Q: The target is a DUF732 domain-containing protein from Streptosporangiales, possibly just one domain of it: MLGATACGSEGGTSASSARPSKSSSAQAPKREAPIETGIPPSPGARARAAYLAALQAIDPEIVHGKPDKAIDRGRNQCTSVKSRPGDRAYLLKTTNIRFTAPGHSQGFGAAKAQRILKAVRAYICPTY

The starting binder is a nanobody: QVQLQESGGGLEQPGGSLRLSCATSGVISSILLVGWYRQAPGKQRELVATFEVKGNTNYADFVEGRFTISRDNAKNTVYLQMNGLRPEDTAVYYCHAATDSGGSYEPQHYWGQGTQVTVSS

Structure prediction before any mutation:
Amino acid sequence: MLGATACGSEGGTSASSARPSKSSSAQAPKREAPIETGIPPSPGARARAAYLAALQAIDPEIVHGKPDKAIDRGRNQCTSVKSRPGDRAYLLKTTNIRFTAPGHSQGFGAAKAQRILKAVRAYICPTY
Amino acid sequence: QVQLQESGGGLEQPGGSLRLSCATSGVISSILLVGWYRQAPGKQRELVATFEVKGNTNYADFVEGRFTISRDNAKNTVYLQMNGLRPEDTAVYYCHAATDSGGSYEPQHYWGQGTQVTVSS
């Protein structure tokens, strides 16, 4: 199946202009974004700190000692913000399915999801 | 309105592999996310992995790169490929779906009956 396609090195992407995309040498360093629509880069240090502080103020269990995961959940939520920026019900539901923690397998509820979403929009993808 | 049927569990040796399947049926267009949880005797049910309909995946820390979740859209089936099995992976594995049903601000949640995975030490 995976016919050793010597893939990886081709993709017709920017083939026309060698953008400084793929950084590294070793092959495929780990493509962070599984889908290529709407996942923003990690926030800078100030926005990161403000985001984490906002989540702690909502409920300490949201971060539950895993700040990098909380950032990733916010970056993933930004894809929904990009695709349906005005669909509040959809955005709250997707916030609840993305932001989970031990003891909160079904999310934190609509009220906290609204506050989480506000923090995501303010600090992770403010330009969306 | 969504039904979930798990399969693929069984007995395996440490370091072995299993592939769990979760077939989804019913109002599948409402599904936002399908995932796997597990529950060992005497412990709380815990998240293992999620697959969002838009393609995003997420894994619990204890997975440590050993498991991979994927979806076959043609068969409406989500898989959990489990490699490098350890005795502590012994649990009942449940398929879970979260749906966008109606005008509620909260998703509805559905669970399968579970499939047993046992890794003998």
């Amino acid at each position: 199946m995976l016919g050793a396609t010597a893939c990886g090195s081709e993709g017709g992407t920017s083939a026309s202009s060698a953008r400084p995309s793929k950084s590294s040498s070793a092959q495929a360093p780990k493509r962070e974004a599984p889908i290529e629509t709407g996942i923003p880069p990690s926030p800078g240090a100030r926005a990161r700190a403000a985001y984490l502080a906002a989540l702690q103020a909502i409920d300490p269990e949201i971060v539950h000692g895993k700040p990098d995961k909380a950032i990733d959940r916010g970056r993933n939520q930004c894809t929904s913000v990009k695709s349906r920026p005005g669909d509040r019900a959809y955005l709250l539901k997707t916030t609840n399915i993305r932001f989970t923690a031990p003891g909160h397998s079904q999310g934190f509820g609509a009220a906290k999801a609204q506050r989480i979403l506000k923090a995501v929009r303010a600090y992770i993808c403010p330009t969306y | 309105q969504v039904q979930l049927q798990e399969s693929g569990g069984g007995l395996e040796q440490p370091g072995g592999s299993l592939r769990l399947s979760c077939a989804t049926s019913g109002v599948i267009s409402s599904i936002l996310l399908v995932g796997w949880y597990r529950q060992a005797p005497g412990k709380q049910r815990e998240l293992v992995a999620t697959f969002e309909v838009k393609g995003n995946t997420n894994y619990a820390d204890f997975v440590e790169g050993r498991f991979t979740i994927s979806r076959d859209n043609a068969k409406n089936t989500v898989y959990l490929q489990m490699n490098g099995l350890r005795p502590e992976d012994t649990a009942v594995y449940y398929c879970h779906a979260a749906t966008d049903s109606g005008g509620s601000y909260e998703p509805q949640h559905y669970w399968g009956q579970g499939t047993q995975v046992t890794v003998s030490s």

With residues numbered sequentially along each chain, not by an antibody scheme, how does it sit?

A: Binder CDR1 and CDR3 gather around target Ile97, and CDR3 extends across Lys93 toward Ala89 and Leu92. Binder Glu52, in CDR2, pairs with target Arg98, and framework Asp61 with target Lys66 and Lys69. Every structure and effect on binding here is computed, not measured.

Q: The first mutant changes binder lysine 54 to methionine, glycine 102 to arginine, proline 107 to glutamine and histidine 109 to asparagine. The old residues touch target Ser83 and Tyr90; Lys93; Lys93, Asn96 and Ile97; and Gln106, respectively. How would you describe the impact on binding?

A: Strongly negative, most likely, with no reliable pose. Arginine near target Lys93 may be repelled, but no edit is isolated.

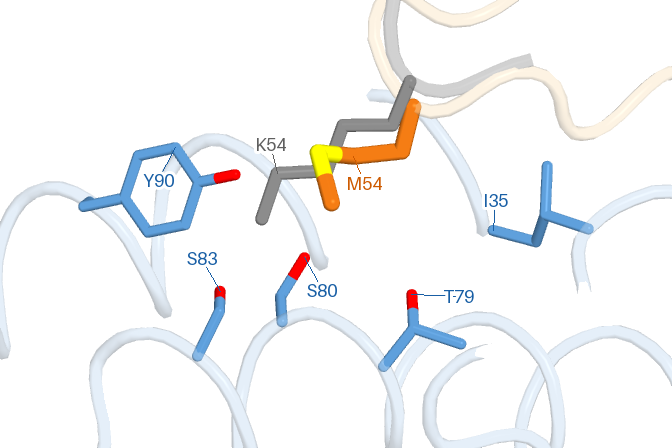
Lysine 54 to methionine on the earlier pose, near target Ser83 and Tyr90, with the old side chain gray, the new orange and target residues blue. In every panel, a dashed line is a polar contact in that particular model; the text follows the consensus of the predictions, so the two can differ.

Q: In CDR1, Leu32 rests on target Ile97. What is the expected outcome of leucine 32 to methionine?

A: Probably unchanged binding, so the parent sequence stays. Methionine also reaches target Tyr90, Lys93 and Thr94, but one greasy side chain seems as good as the other.

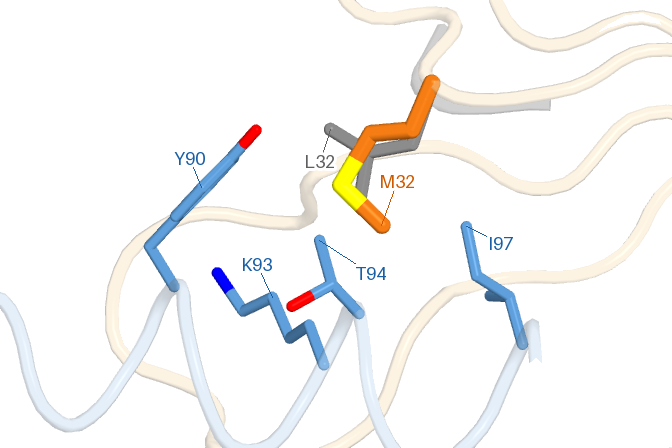
Leucine 32 to methionine, with target Tyr90, Lys93, Thr94 and Ile97.

Q: Binder Tyr59 hydrogen-bonds through its backbone to target Lys69, while Asp100 and Ser104 hold target Lys93. With tyrosine 59 to lysine, aspartate 100 to glutamate and serine 104 to isoleucine, would this be a poorer binder?

A: Yes, a far poorer one is predicted, and its placement is uncertain. Added positive charge or a disturbed grip on Lys93 could be responsible.

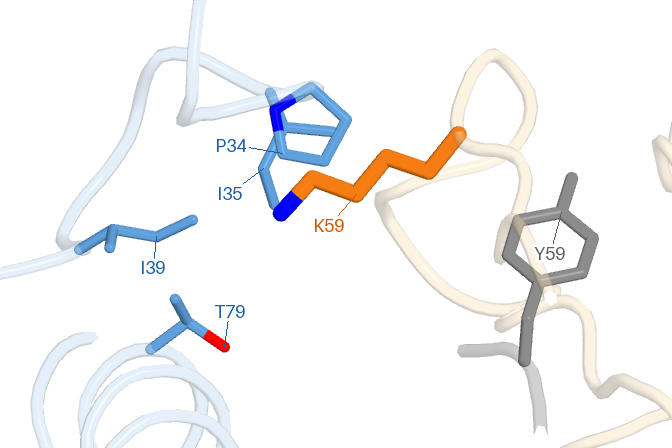
Tyrosine 59 to lysine on the earlier pose, with target Pro34, Ile35, Ile39 and Thr79.

Q: In CDR2, Asn56 only grazes the target around Ile39, Asn76 and Arg98. Would asparagine 56 to histidine make it bind any differently?

A: Yes, more strongly in the prediction, and this becomes the parent sequence. Histidine lies against target Asn76 and hydrogen-bonds to it, so the ring plausibly fills space that asparagine leaves open.

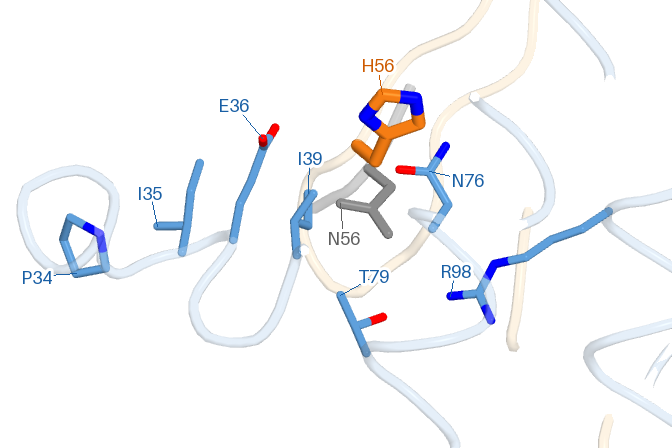
Asparagine 56 to histidine, with target Ile39, Asn76, Thr79 and Arg98.

Q: In CDR3, Ala98 and Ser101 brush target Ile97 and Lys93, while Tyr105 bonds to target Arg88 and covers Ala89 and Leu92. What is the impact of alanine 98 to valine, serine 101 to arginine and tyrosine 105 to tryptophan?

A: Very negative, most likely; no dependable pose emerges. All three add bulk, and arginine brings positive charge near Lys93, so the cause is unclear.

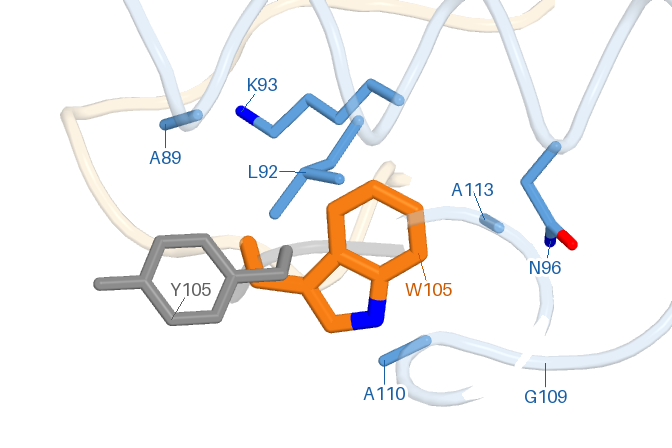
Tyrosine 105 to tryptophan, with target Ala89, Leu92, Lys93 and Ala110.

Q: Binder His56 holds target Asn76, Asn58 skims Lys69, Thr99 has no steady partner, and Tyr105 sits by Arg88. What is expected from histidine 56 to phenylalanine, asparagine 58 to aspartate, threonine 99 to leucine and tyrosine 105 to aspartate?

A: Probably diminished binding, so none is kept. Binder Phe56 spreads across target Pro34, Ile39 and Asn76, and Asp58 pairs with Lys69 and Arg73. However, binder Asp105 makes no bond to Arg88, and Glu106 loses its bond to target Ala110. New salt bridges evidently don't guarantee a gain.

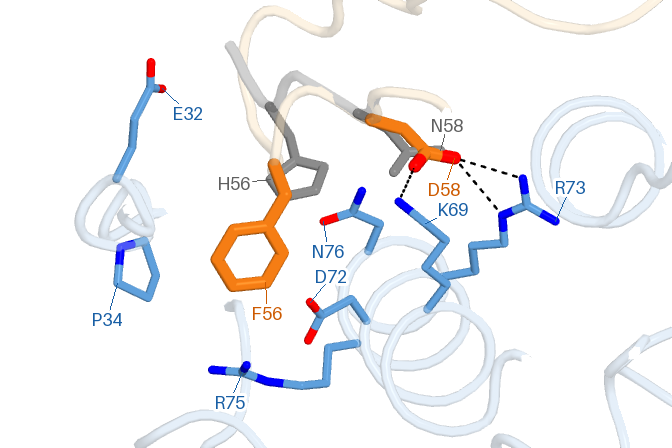
Histidine 56 to phenylalanine and asparagine 58 to aspartate, the old binder laid onto the new pose, with target Pro34, Lys69, Arg73 and Asn76.

Q: Suppose leucine 33 to alanine, in CDR1 against target Ile97, accompanies histidine 56 to phenylalanine and tyrosine 105 to aspartate, beside Asn76 and Arg88. Would the binder be poorer?

A: No, a much better one is predicted, and it becomes the parent sequence. Binder Ala33 hardly meets Ile97, Phe56 nestles among target Ile39, Asn76, Thr79 and Arg98, and Asp105 forms a salt bridge with Arg88. The previous mutant shares two of these edits, so the difference lies in trimming position 33, sparing 58 and 99, or both.

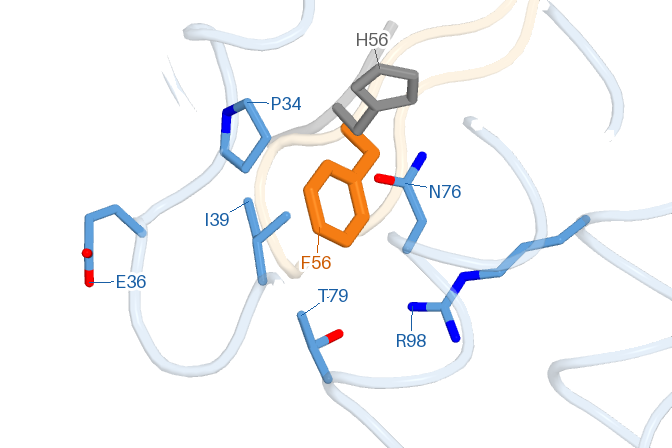
Histidine 56 to phenylalanine, with target Ile39, Asn76, Thr79 and Arg98.

Q: Binder Glu52 leans on target Arg98 and forms a salt bridge with it. Would glutamate 52 to aspartate change binding?

A: Yes, it is predicted to bind far more weakly, with no trustworthy pose. The charge is the same, so the shorter reach may matter in this parent sequence.

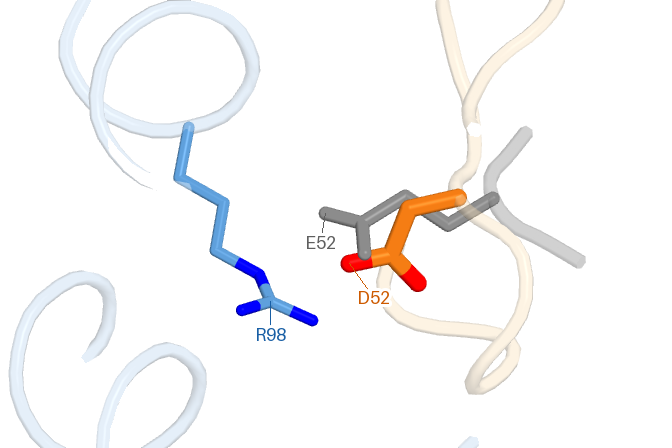
Glutamate 52 to aspartate on the earlier pose, with target Arg98.

Q: Binder Lys54 now lies loosely near target Thr79, Ser80 and Arg98. What is the impact of lysine 54 to aspartate?

A: Negative, most likely. Aspartate bonds to Thr79 and pairs with Arg98, but binder Asn58 loses a bond to target Lys69, and Ala98 leaves Ile97. Those losses may outweigh the charge match.

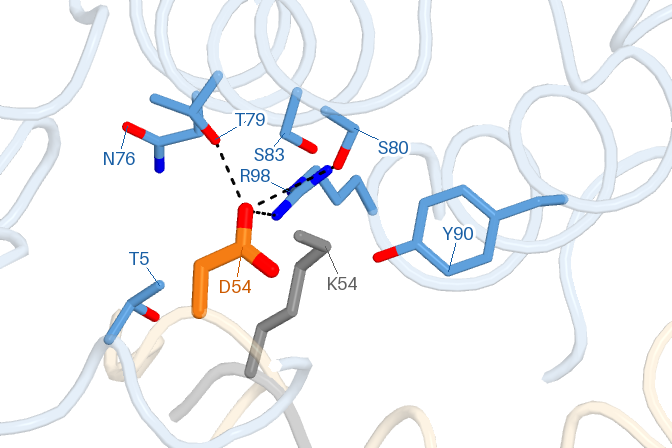
Lysine 54 to aspartate, with target Thr79, Ser80 and Arg98.

Q: This mutant combines glutamate 52 to aspartate and lysine 54 to aspartate, both near target Arg98, with glycine 55 to glutamine and proline 107 to phenylalanine. Gly55 has no steady contact, and Pro107 rests on target Lys93 and Ile97. What is the expected outcome?

A: Probably improved binding, and all four edits enter the parent sequence. Both aspartates pair with Arg98, and Asp54 also bonds to target Ser80. Binder Gln55 finds no lasting partner, while Phe107 covers target Lys93, Asn96, Ile97 and Gln106. Each aspartate is unfavorable alone, so they may suit each other or depend on the accompanying edits.

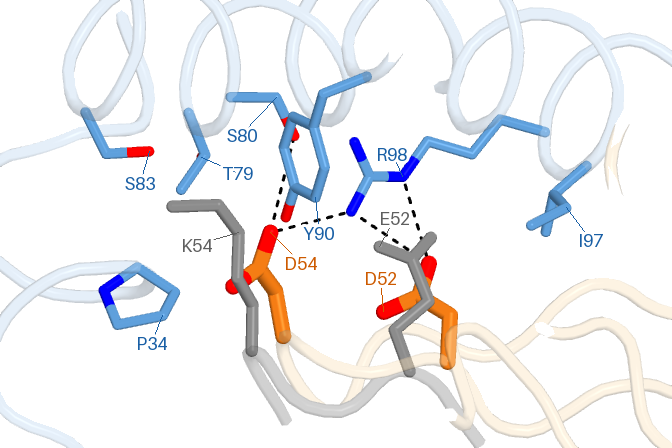
Lysine 54 to aspartate and glutamate 52 to aspartate, with target Ser80 and Arg98.

Q: Binder Leu32 contacts target Tyr90, Lys93 and Ile97, Val53 grazes Tyr90, Asp54 holds Ser80 and Arg98, and Ser101 grazes Lys93. With leucine 32 to arginine, valine 53 to leucine, aspartate 54 to asparagine and serine 101 to threonine, would the binder be poorer?

A: Yes, much poorer by prediction, and without a settled pose. Losing an acid and adding a base plausibly suits this positive surface badly.

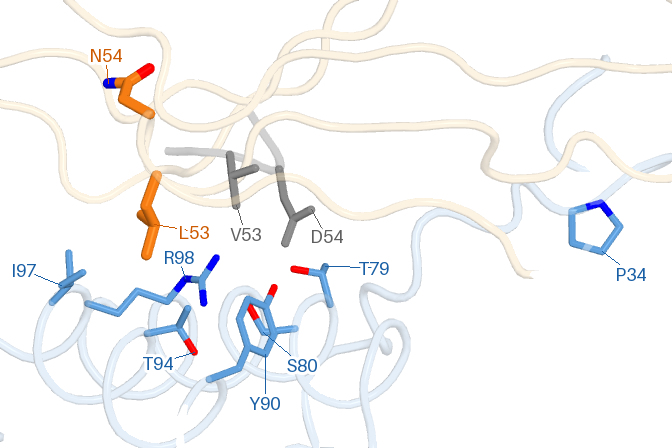
Valine 53 to leucine and aspartate 54 to asparagine, with target Ser80, Tyr90 and Arg98.

Q: Binder Asp52, Asp54 and Phe56 all touch target Arg98. Would aspartate 52 to phenylalanine, aspartate 54 to serine and phenylalanine 56 to leucine alter binding?

A: Yes, far weaker binding is expected, and no convincing pose appears. Arg98 is left without either acid or the ring, which may explain it.

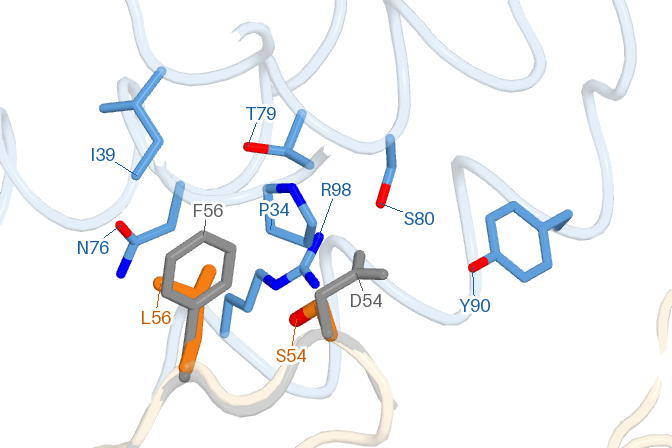
Phenylalanine 56 to leucine and aspartate 54 to serine on the earlier pose, with target Asn76, Ser80 and Arg98.

Q: In CDR2, Thr50 just reaches target Ile97. What is the impact of threonine 50 to methionine?

A: Strongly negative, most likely. Methionine presses on Ile97, but the binder shifts and its Leu32 loses target Tyr90, Lys93 and Ile97. The long side chain may act as a wedge.

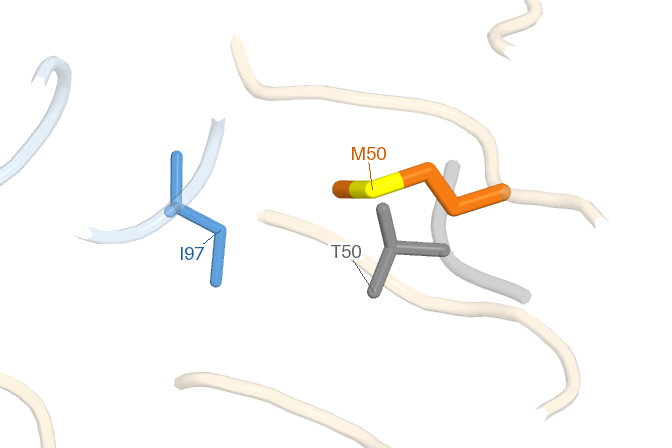
Threonine 50 to methionine, with target Ile97.

Q: Binder Leu32 lies on the Ile97 patch, Asn58 bonds to target Arg73, Ile97 and Thr100, Tyr59 to Lys69, and Asp105 pairs with Arg88. What is expected from leucine 32 to phenylalanine, asparagine 58 to lysine, tyrosine 59 to phenylalanine and aspartate 105 to leucine?

A: Probably greatly diminished binding. The pose moves, and binder Tyr37 lets go of target Ser105 and Gln106. Binder Phe32 misses Ile97, Lys58 bonds only to Thr100, and Phe59 barely meets Lys69. Leu105 spreads from target Leu92 to Ala110 but gives up the salt bridge. Lost polar anchors are a plausible cause.

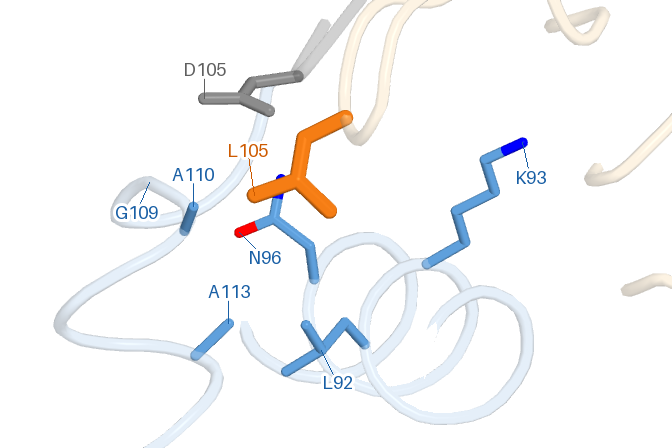
Aspartate 105 to leucine, the old binder laid onto the new pose, with target Leu92, Lys93, Asn96 and Ala110.

Q: Binder Thr50 and Ser101 lightly touch target Ile97 and Lys93, and His109 bonds to Gln106. Given threonine 50 to leucine, serine 101 to asparagine and histidine 109 to serine, would the binder be poorer?

A: No, it is predicted to be about as good, and the parent sequence stays. Leucine meets Ile97, asparagine still grazes Lys93, and serine keeps the Gln106 bond. Position 50 apparently accepts some extra bulk, at least in this company.

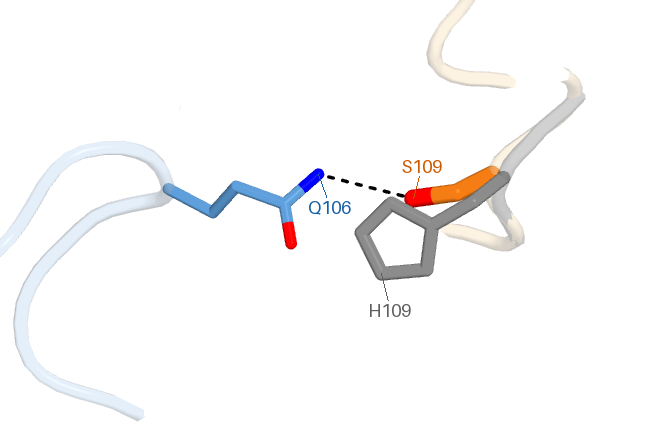
Histidine 109 to serine, with target Gln106.

Q: Which design comes out best overall?

A: The tenth mutant, predicted to bind far better than the start, with a confident interface: QVQLQESGGGLEQPGGSLRLSCATSGVISSILAVGWYRQAPGKQRELVATFDVDQFTNYADFVEGRFTISRDNAKNTVYLQMNGLRPEDTAVYYCHAATDSGGSDEFQHYWGQGTQVTVSS

It carries Ala33, Asp52, Asp54, Gln55, Phe56, Asp105 and Phe107.

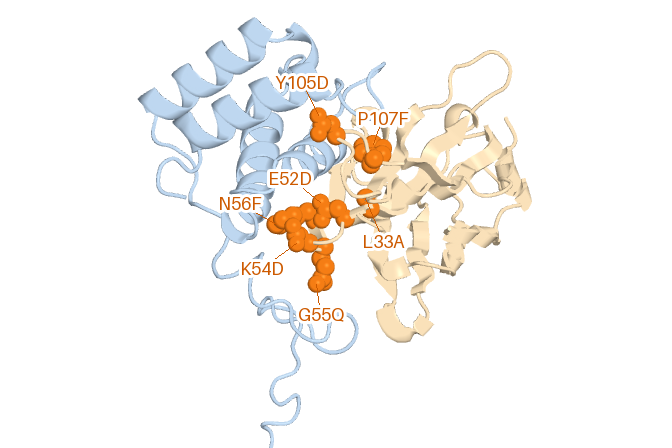
The final complex, target pale blue and binder pale orange, with side chains that differ from the start as orange spheres.

Q: What does this target want from a binder?

A: The predictions favor acids facing its basic residues: binder positions 52 and 54 at Arg98, 100 at Lys93, 105 at Arg88 and 61 at Lys69. They favor a ring at 56 beside target Asn76, and nonpolar cover of Ile97 from 32 and 107, with small Ala33 alongside. Binder Asn58 and Tyr37 supply hydrogen bonds. Several of these preferences rest on combined edits.

They disfavor methionine at 50, either aspartate at 52 or 54 introduced alone, and combinations that add positive charge or strip the acids from Arg98.